Designing a small protein to bind acylphosphatase

How can one small binder satisfy both oily and charged side chains on the same surface? This site on acylphosphatase from Percomorphaceae mixes methionine and aromatic rings with arginines, glutamates and exposed loop backbone.

Target sequence: MKSFFMIQKRPRCGQLLSSGPHRMSDSDSAGRKLLSVDFEIFGHVQGVCFRMYTESEGLRRGLVGWVKNTCSGTVVGQVQGPAEKVEDMKVWLSKEGSPSSRITRASFTNQRNIDKLELSGFKTRF

Starting binder, 80 residues: PMEEFLAILREPDIDLDRLARFLERVGAYKHPKFREFLREAVREKNPELREQYKRMLKTALDDFEQNPEGIEAFFRPPNQ

Predicted structure:
């Protein structure tokens, strides 16, 4: 009578890497046009959480960038991402801002097409 | 209540759940966008995004430290 030989099988290793959608958006993978733009916002824009709301809007719109208060009382930064979303962000930066802010002028410079994002996340610089 | 709010934000690692419970207790969620932000932060499961929400709160703390009148307005009821 004979029998069966016990065979021990190894689990497959490749399943550990099968999904991870958080590393890139499908929009970026689809080859959408990316823009980079620098901004400076004038008015009563410091001490009114303008930077935090800028970070929040960047996160919600899927944009990357940075934002900073200047010694001159303005808010400056850079925004990058899909062109349509960058244009929407420019409208928010120039027309709305944080609830307590008063924007008197917005300046956008160095707007350019980019092949890939040059920054990660959206961060306040001190 | 403002001192407890600041104490929560000043911790090196902000406890988002404690902050949300504090704000529910004292009614400090009168800013609809800030309340929405906290609810998003508390519900977020991705540790990297939770850390991003904490960094945004540190950004707000920097403004509150420079402009204490902004803290008081944060706790005022909206004008009706």
């Amino acid at each position: 009578m004979k029998s069966f030989f016990m065979i021990q099988k190894r689990p497959r290793c490749g399943q550990l890497l099968s999904s991870g959608p958080h590393r890139m958006s499908d929009s970026d993978s689809a080859g959408r046009k990316l823009l980079s733009v620098d901004f400076e916002i004038f008015g009563h824009v410091q001490g009114v959480c303008f930077r935090m709301y800028t970070e929040s809007e960047g996160l919600r719109r899927g944009l990357v960038g940075w934002v900073k208060n200047t010694c001159s009382g303005t808010v400056v930064g850079q925004v990058q991402g899909p062109a349509e979303k960058v244009e929407d962000m420019k409208v928010w930066l120039s027309k709305e801002g944080s609830p307590s802010s008063r924007i008197t002028r917005a300046s956008f410079t160095n707007q350019r097409n980019i092949d890939k994002l040059e920054l990660s996340g959206f961060k306040t610089r001190f | 209540p403002m001192e407890e709010f600041l104490a929560i934000l000043r911790e090196p690692d902000i406890d988002l759940d404690r902050l949300a419970r504090f704000l529910e207790r004292v009614g400090a969620y009168k800013h609809p966008k800030f309340r929405e932000f906290l609810r998003e932060a508390v519900r977020e499961k991705n540790p990297e995004l939770r850390e991003q929400y904490k960094r945004m709160l540190k950004t707000a703390l920097d403004d509150f430290e420079q402009n204490p009148e902004g803290i008081e307005a944060f706790f005022r009821p909206p004008n009706q």

All structures and binding effects here are computed estimates that experiments would have to confirm. Each variant is made from, and compared with, the running best, initially the starting binder. Replacements are always in the binder and carry forward only where stated.

1. Binder Met56, in helix 4, packs against target Glu55 and Ser56. If M56K were made, would you expect a stronger or weaker binder? Result: Far weaker, by prediction. No reliable bound arrangement emerges, perhaps because a charged tip is costly to bury here.

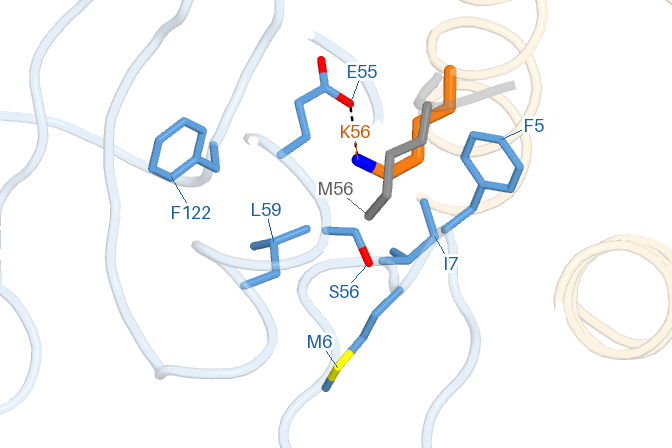
M56K near target Glu55, Ser56 and Leu59, with the old side chain gray, the new orange and target residues blue. In every panel, a dashed line is a polar contact in that particular model; the text counts only contacts that most of the models share.

2. Binder Phe34, in helix 3, rests on target Met52; binder Asp62, in helix 4, pairs with target Arg51 and touches Phe126. Binder Val26 and Leu57 lack steady contacts. Does V26Y+F34M+L57G+D62E gain or lose predicted affinity? Result: It loses affinity. Met34 meets target Tyr53 and Glu62 keeps the salt bridge. Glycine may destabilize helix 4, though no replacement is isolated.

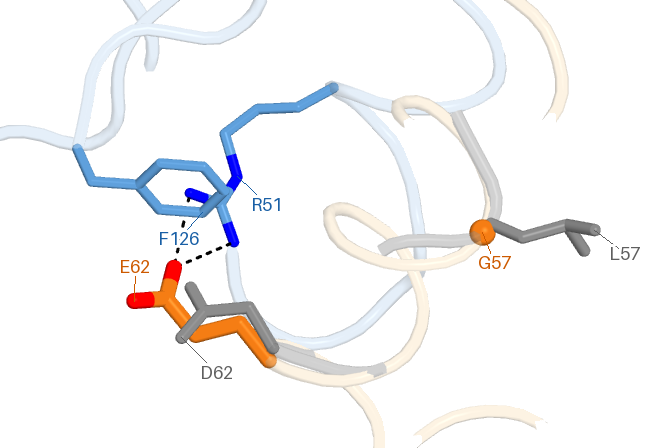
D62E and L57G, with target Arg51 and Phe126.

3. Besides changing binder Phe34 and Asp62, F34M+F37M+N46S+D62G replaces Phe37, which grazes target Ser56 and Arg60, and Asn46, a noncontacting loop residue. Is the binder predicted to attach better? Result: No, far less well. It finds no convincing placement. Gly62 cannot pair with target Arg51, one possible cause.

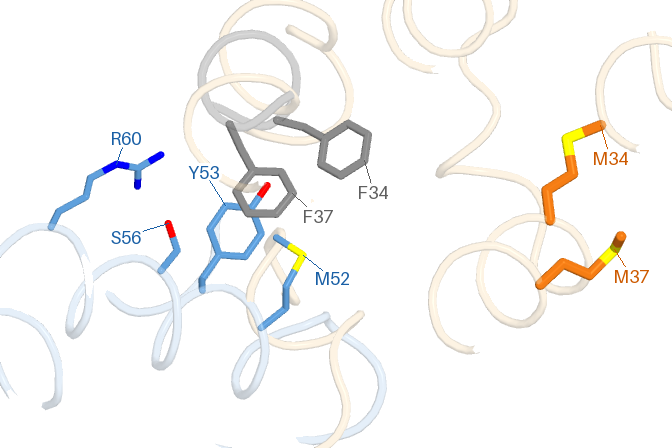
F37M and F34M laid onto the earlier pose, with target Met52, Tyr53, Ser56 and Arg60.

4. Binder Lys33 pairs with target Glu96, binder Gln52 lies against target Leu59, and binder Gln66 grazes target Asn69. Would K33R+Q52R+D62E+Q66N, which also lengthens the partner of target Arg51, be stronger or weaker? Result: Far weaker in the model. Both salt bridges and the Leu59 contact survive, but binder Thr59 loses target Met52 and its hydrogen bond to Glu55. Preserving charge apparently does not guarantee fit.

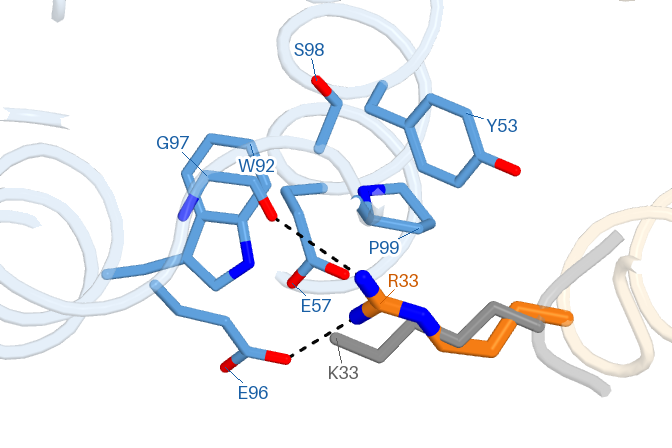
K33R, with target Tyr53, Glu96 and Pro99.

5. F34L removes the binder ring resting on target Met52. Does computed affinity rise or fall? Result: Neither; it is about unchanged. Leu34 gives up that packing and makes a backbone hydrogen bond to target Tyr53, suggesting the ring is dispensable.

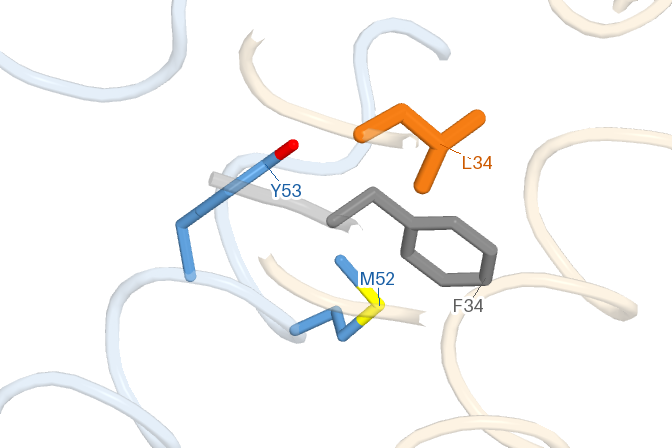
F34L, with target Met52 and Tyr53.

6. F34Y+L49K+M56L+D62P alters the binder's partners for target Met52, Glu55, Ser56 and Arg51, plus binder Leu49, which brushes target Leu59. Would you expect better attachment? Result: No, poorer attachment is predicted. The binder shifts, and Tyr34 hydrogen-bonds to target Ser100 and the Val48 backbone. Leu56 still packs, but Pro62 forfeits the salt bridge and may distort its helix.

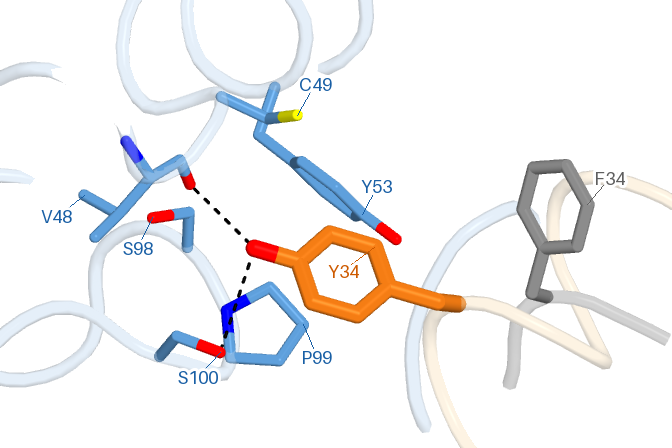
F34Y with the old binder laid onto the new pose, beside target Val48, Tyr53 and Ser100.

7. F22W+F34L+Q52H+D62E replaces noncontacting binder Phe22 and the partners of target Met52, Leu59 and Arg51. Is the predicted binder stronger or weaker? Result: Weaker. His52 and Glu62 retain the old contacts, leaving the loss unexplained. Since F34L alone is neutral, the other replacements are likelier causes.

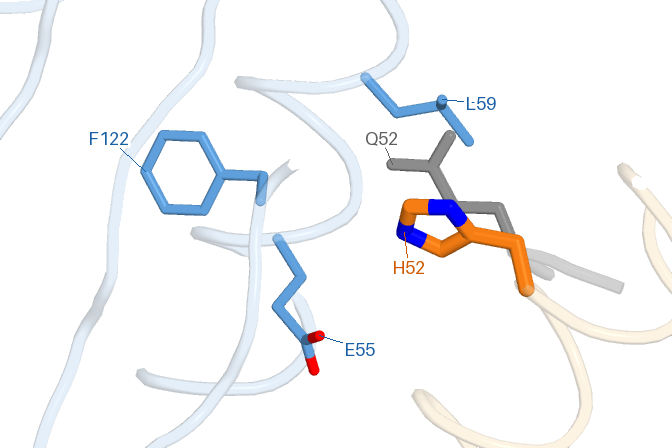
Q52H, with target Glu55, Leu59 and Phe122.

8. Binder Asp63 packs against target Gly47 and Cys49, hydrogen-bonds to the Cys49 backbone and pairs with Arg51. Binder Tyr53 touches target Leu59. With positions 34 and 62 also changed, does F34Y+Y53K+D62E+D63L gain or lose affinity? Result: It is predicted to lose heavily, with no dependable binding geometry. Leucine cannot make aspartate's polar bonds, a plausible contributor.

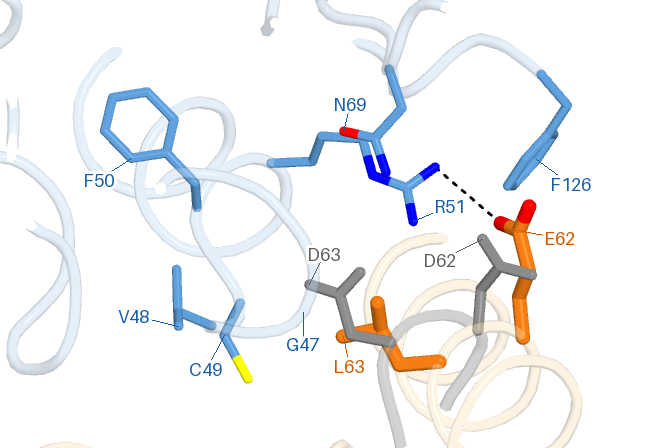
D63L and D62E, with target Gly47, Cys49, Arg51 and Phe126.

9. M56N+D62Q+D63Y+F64V replaces binder Met56, both acids facing target Arg51, and Phe64, which covers target Cys49. Does the modelled binder attach better? Result: No, far less well. Its placement becomes uncertain, possibly because both acids are gone and two nonpolar side chains shrink.

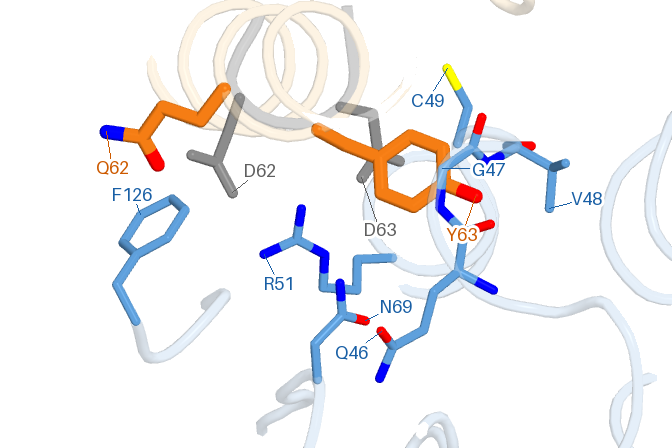
D63Y and D62Q laid onto the earlier pose, with target Gly47, Cys49 and Arg51.

10. Binder Phe74, in helix 5, has no steady target contact. Would F74H make the binder stronger or weaker? Result: Stronger, by prediction, and this becomes the running best. His74 only brushes target Ser100. A smaller, polar ring may suit this edge, but so faint a contact hardly explains the gain.

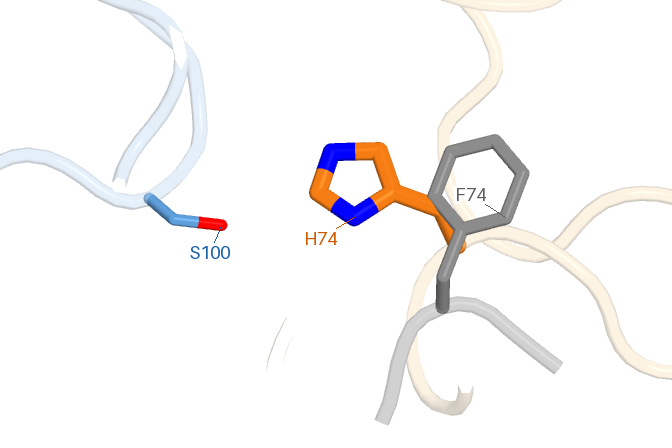
F74H, with target Ser100.

11. Binder Lys33 now touches target Pro99 as well as Glu96; binder Ala60 and Phe64 meet target Met52 and Cys49, while Asn46 makes no contact. Does K33E+N46D+A60I+F64H gain or lose predicted affinity? Result: It loses a great deal. The binder shifts, Glu33 trades its partners for target Tyr53, His64 disengages, and binder Thr59 loses contacts. Ile60 still meets target Met52. Repulsion between Glu33 and target Glu96 may contribute.

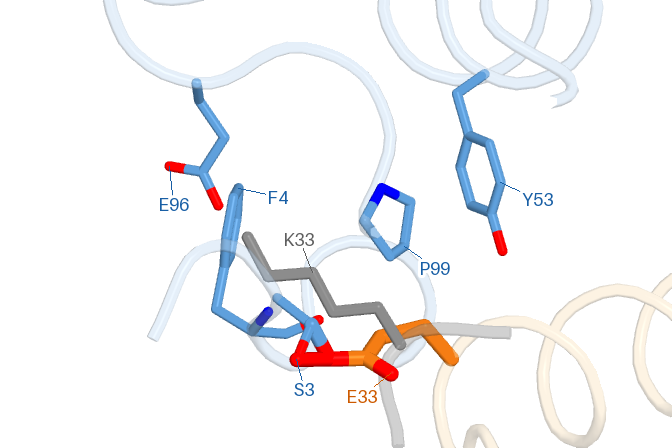
K33E, with target Tyr53, Glu96 and Pro99.

12. E44Y+Q52V+A60I+D63E changes noncontacting binder Glu44 and the partners of target Leu59, Met52 and Arg51. Should attachment improve? Result: No, it is computed to be far poorer, with no credible placement. Larger side chains at 60 and 63 may crowd the interface, though neither is tested alone.

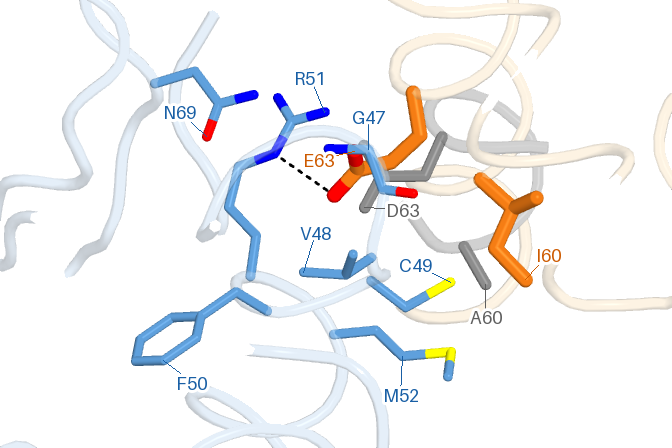
D63E and A60I, with target Cys49, Arg51 and Met52.

13. Binder Gln52 and Tyr53 both touch target Leu59, binder Asp62 pairs with target Arg51, and Asn46 is free. Would N46R+Q52E+Y53F+D62S be stronger or weaker? Result: Far weaker in the model. Glu52 keeps its contact, but Phe53 disengages and Arg46 only grazes target Leu59. Ser62 loses the salt bridge and target Phe126, probably part of the cost.

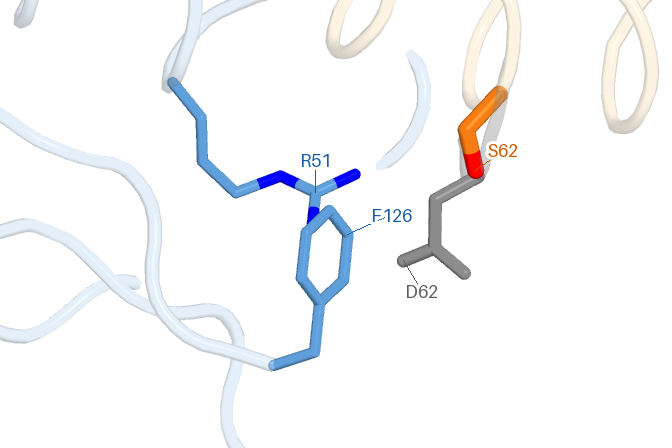
D62S, with target Arg51 and Phe126.

14. Binder Phe34 now rests on target Met52 and makes a backbone hydrogen bond to target Tyr53. Does F34M gain or lose affinity? Result: Neither; predicted affinity is comparable. Met34 keeps both interactions, so a flexible nonpolar chain seems to serve as well as the ring.

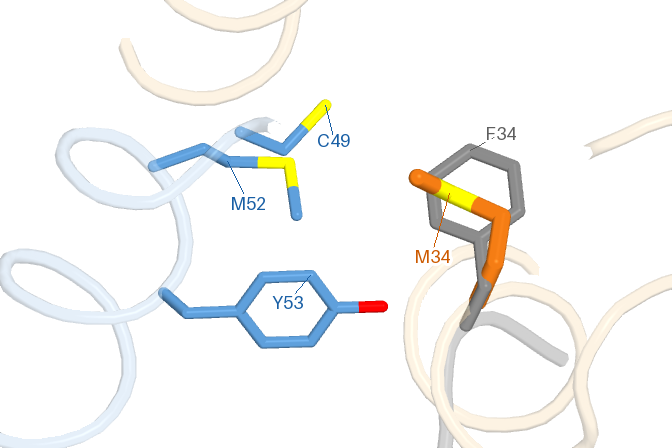
F34M, with target Cys49, Met52 and Tyr53.

15. Binder Phe37 now packs against target Met52 and Ser56, and binder Asn67 hydrogen-bonds to the target Gly47 backbone. Is F34L+F37Q+D63E+N67G, which also alters the Met52 contact at 34 and the acid at 63, predicted to attach better? Result: No, far less well, and no trustworthy complex forms. Weakening both the nonpolar patch and the hold on the target loop could explain this.

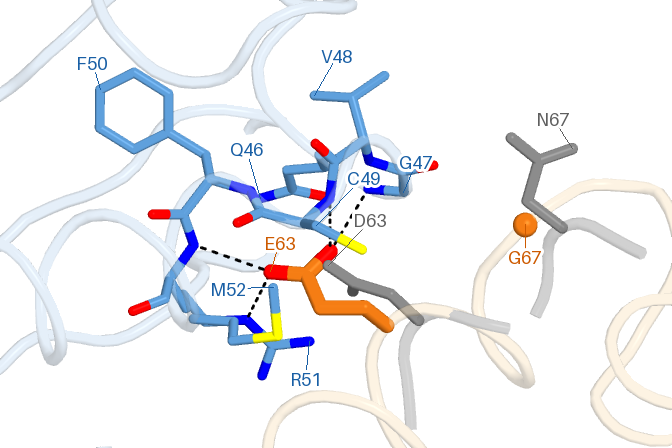
D63E and N67G, with target Gly47, Cys49 and Arg51.

16. M2R+E11A+K30L+F34M changes binder Phe34, against target Met52, and three residues without steady contacts, in helix 1 and loops. Would you expect a stronger or weaker binder? Result: A stronger one is predicted, and all four replacements enter the running best. Met34 keeps its contacts. Binder Lys33 gains a hydrogen bond to the target Gly97 backbone, and binder Gln52 takes over bonding to target Glu55 from Thr59. As F34M alone is neutral, the other replacements may help indirectly.

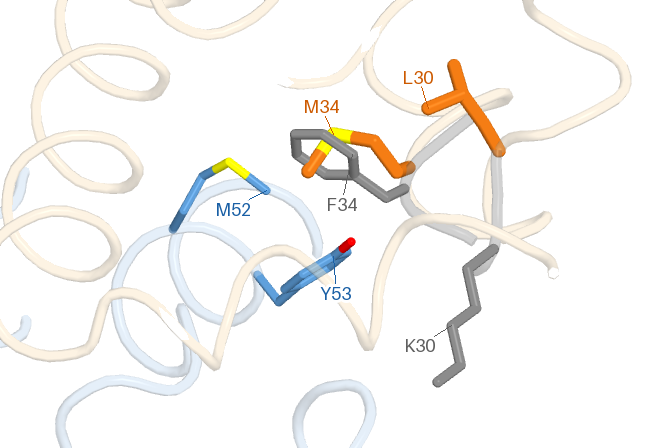
F34M and K30L, with target Met52 and Tyr53.

17. Binder Asp63 still bridges the target Cys49 backbone and Arg51. Does D63Y gain or lose computed affinity? Result: It loses a great deal. Tyr63 packs along target Gly47, Val48 and Cys49 and bonds to the Gly47 backbone, but the salt bridge goes. The binder shifts and its Thr59 and Ala60 lose packing. This spot apparently prefers a compact acid.

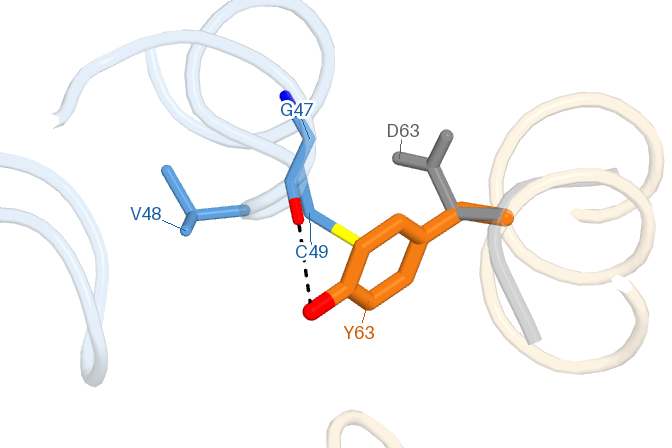
D63Y with the old binder laid onto the new pose, beside target Gly47, Val48 and Cys49.

18. Binder Phe64 covers target Cys49. After F64L, is the binder expected to attach better? Result: No, about as before. Leu64 keeps that contact, although binder Thr59 loses target Phe126. Nonpolar cover seems sufficient without a ring.

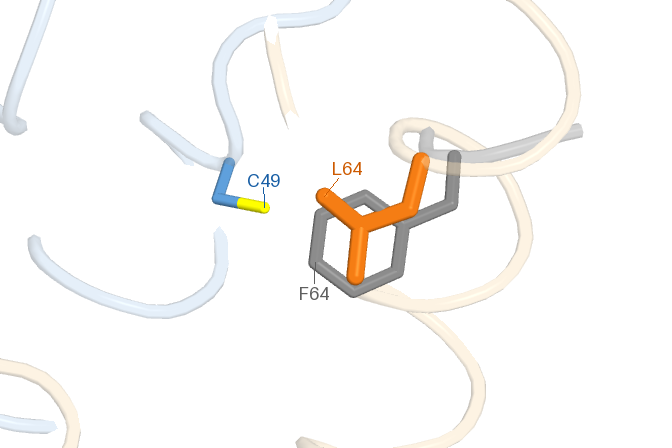
F64L, with target Cys49.

The overall best is variant 16, carrying M2R+E11A+K30L+F34M+F74H. It is predicted to bind far better than the start, with a confidently modelled interface in which binder His74 packs against target Cys49 and hydrogen-bonds to target Tyr53.

Final sequence: PREEFLAILRAPDIDLDRLARFLERVGAYLHPKMREFLREAVREKNPELREQYKRMLKTALDDFEQNPEGIEAHFRPPNQ

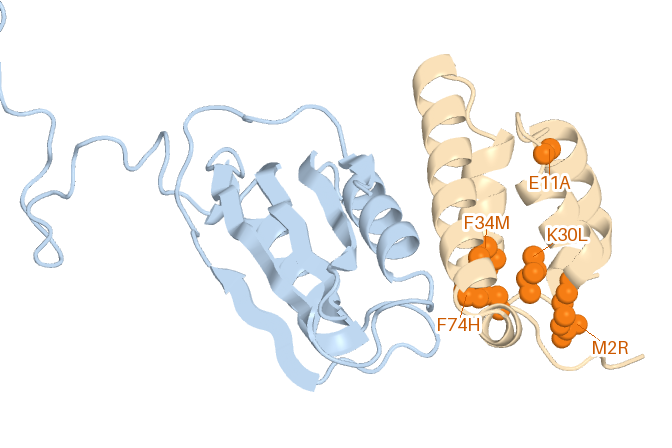
The final complex, with the target pale blue, the binder pale orange and side chains differing from the start as orange spheres.

What does this target want? The predictions favor a short acid at binder position 63, reaching target Arg51 and the Cys49 backbone, and an uncharged methionine at 56. They favor histidine over phenylalanine at 74, while 34 accepts phenylalanine, leucine or methionine and 64 accepts phenylalanine or leucine.

Less certainly, because these positions never change alone, they favor keeping binder Asp62 beside target Arg51, Lys33 beside Glu96, Phe37 and small Ala60 against Met52, Gln52 near Glu55, and Asn67 on the Gly47 backbone. Binder Glu40, paired with target Arg60, and Thr59, against target Arg51, Thr124 and Phe126, also carry the interface but go untested.

The predictions argue against lysine at 56 and tyrosine at 63 and, more tentatively, against reversing the charge at 33 or putting glycine or proline into helix 4.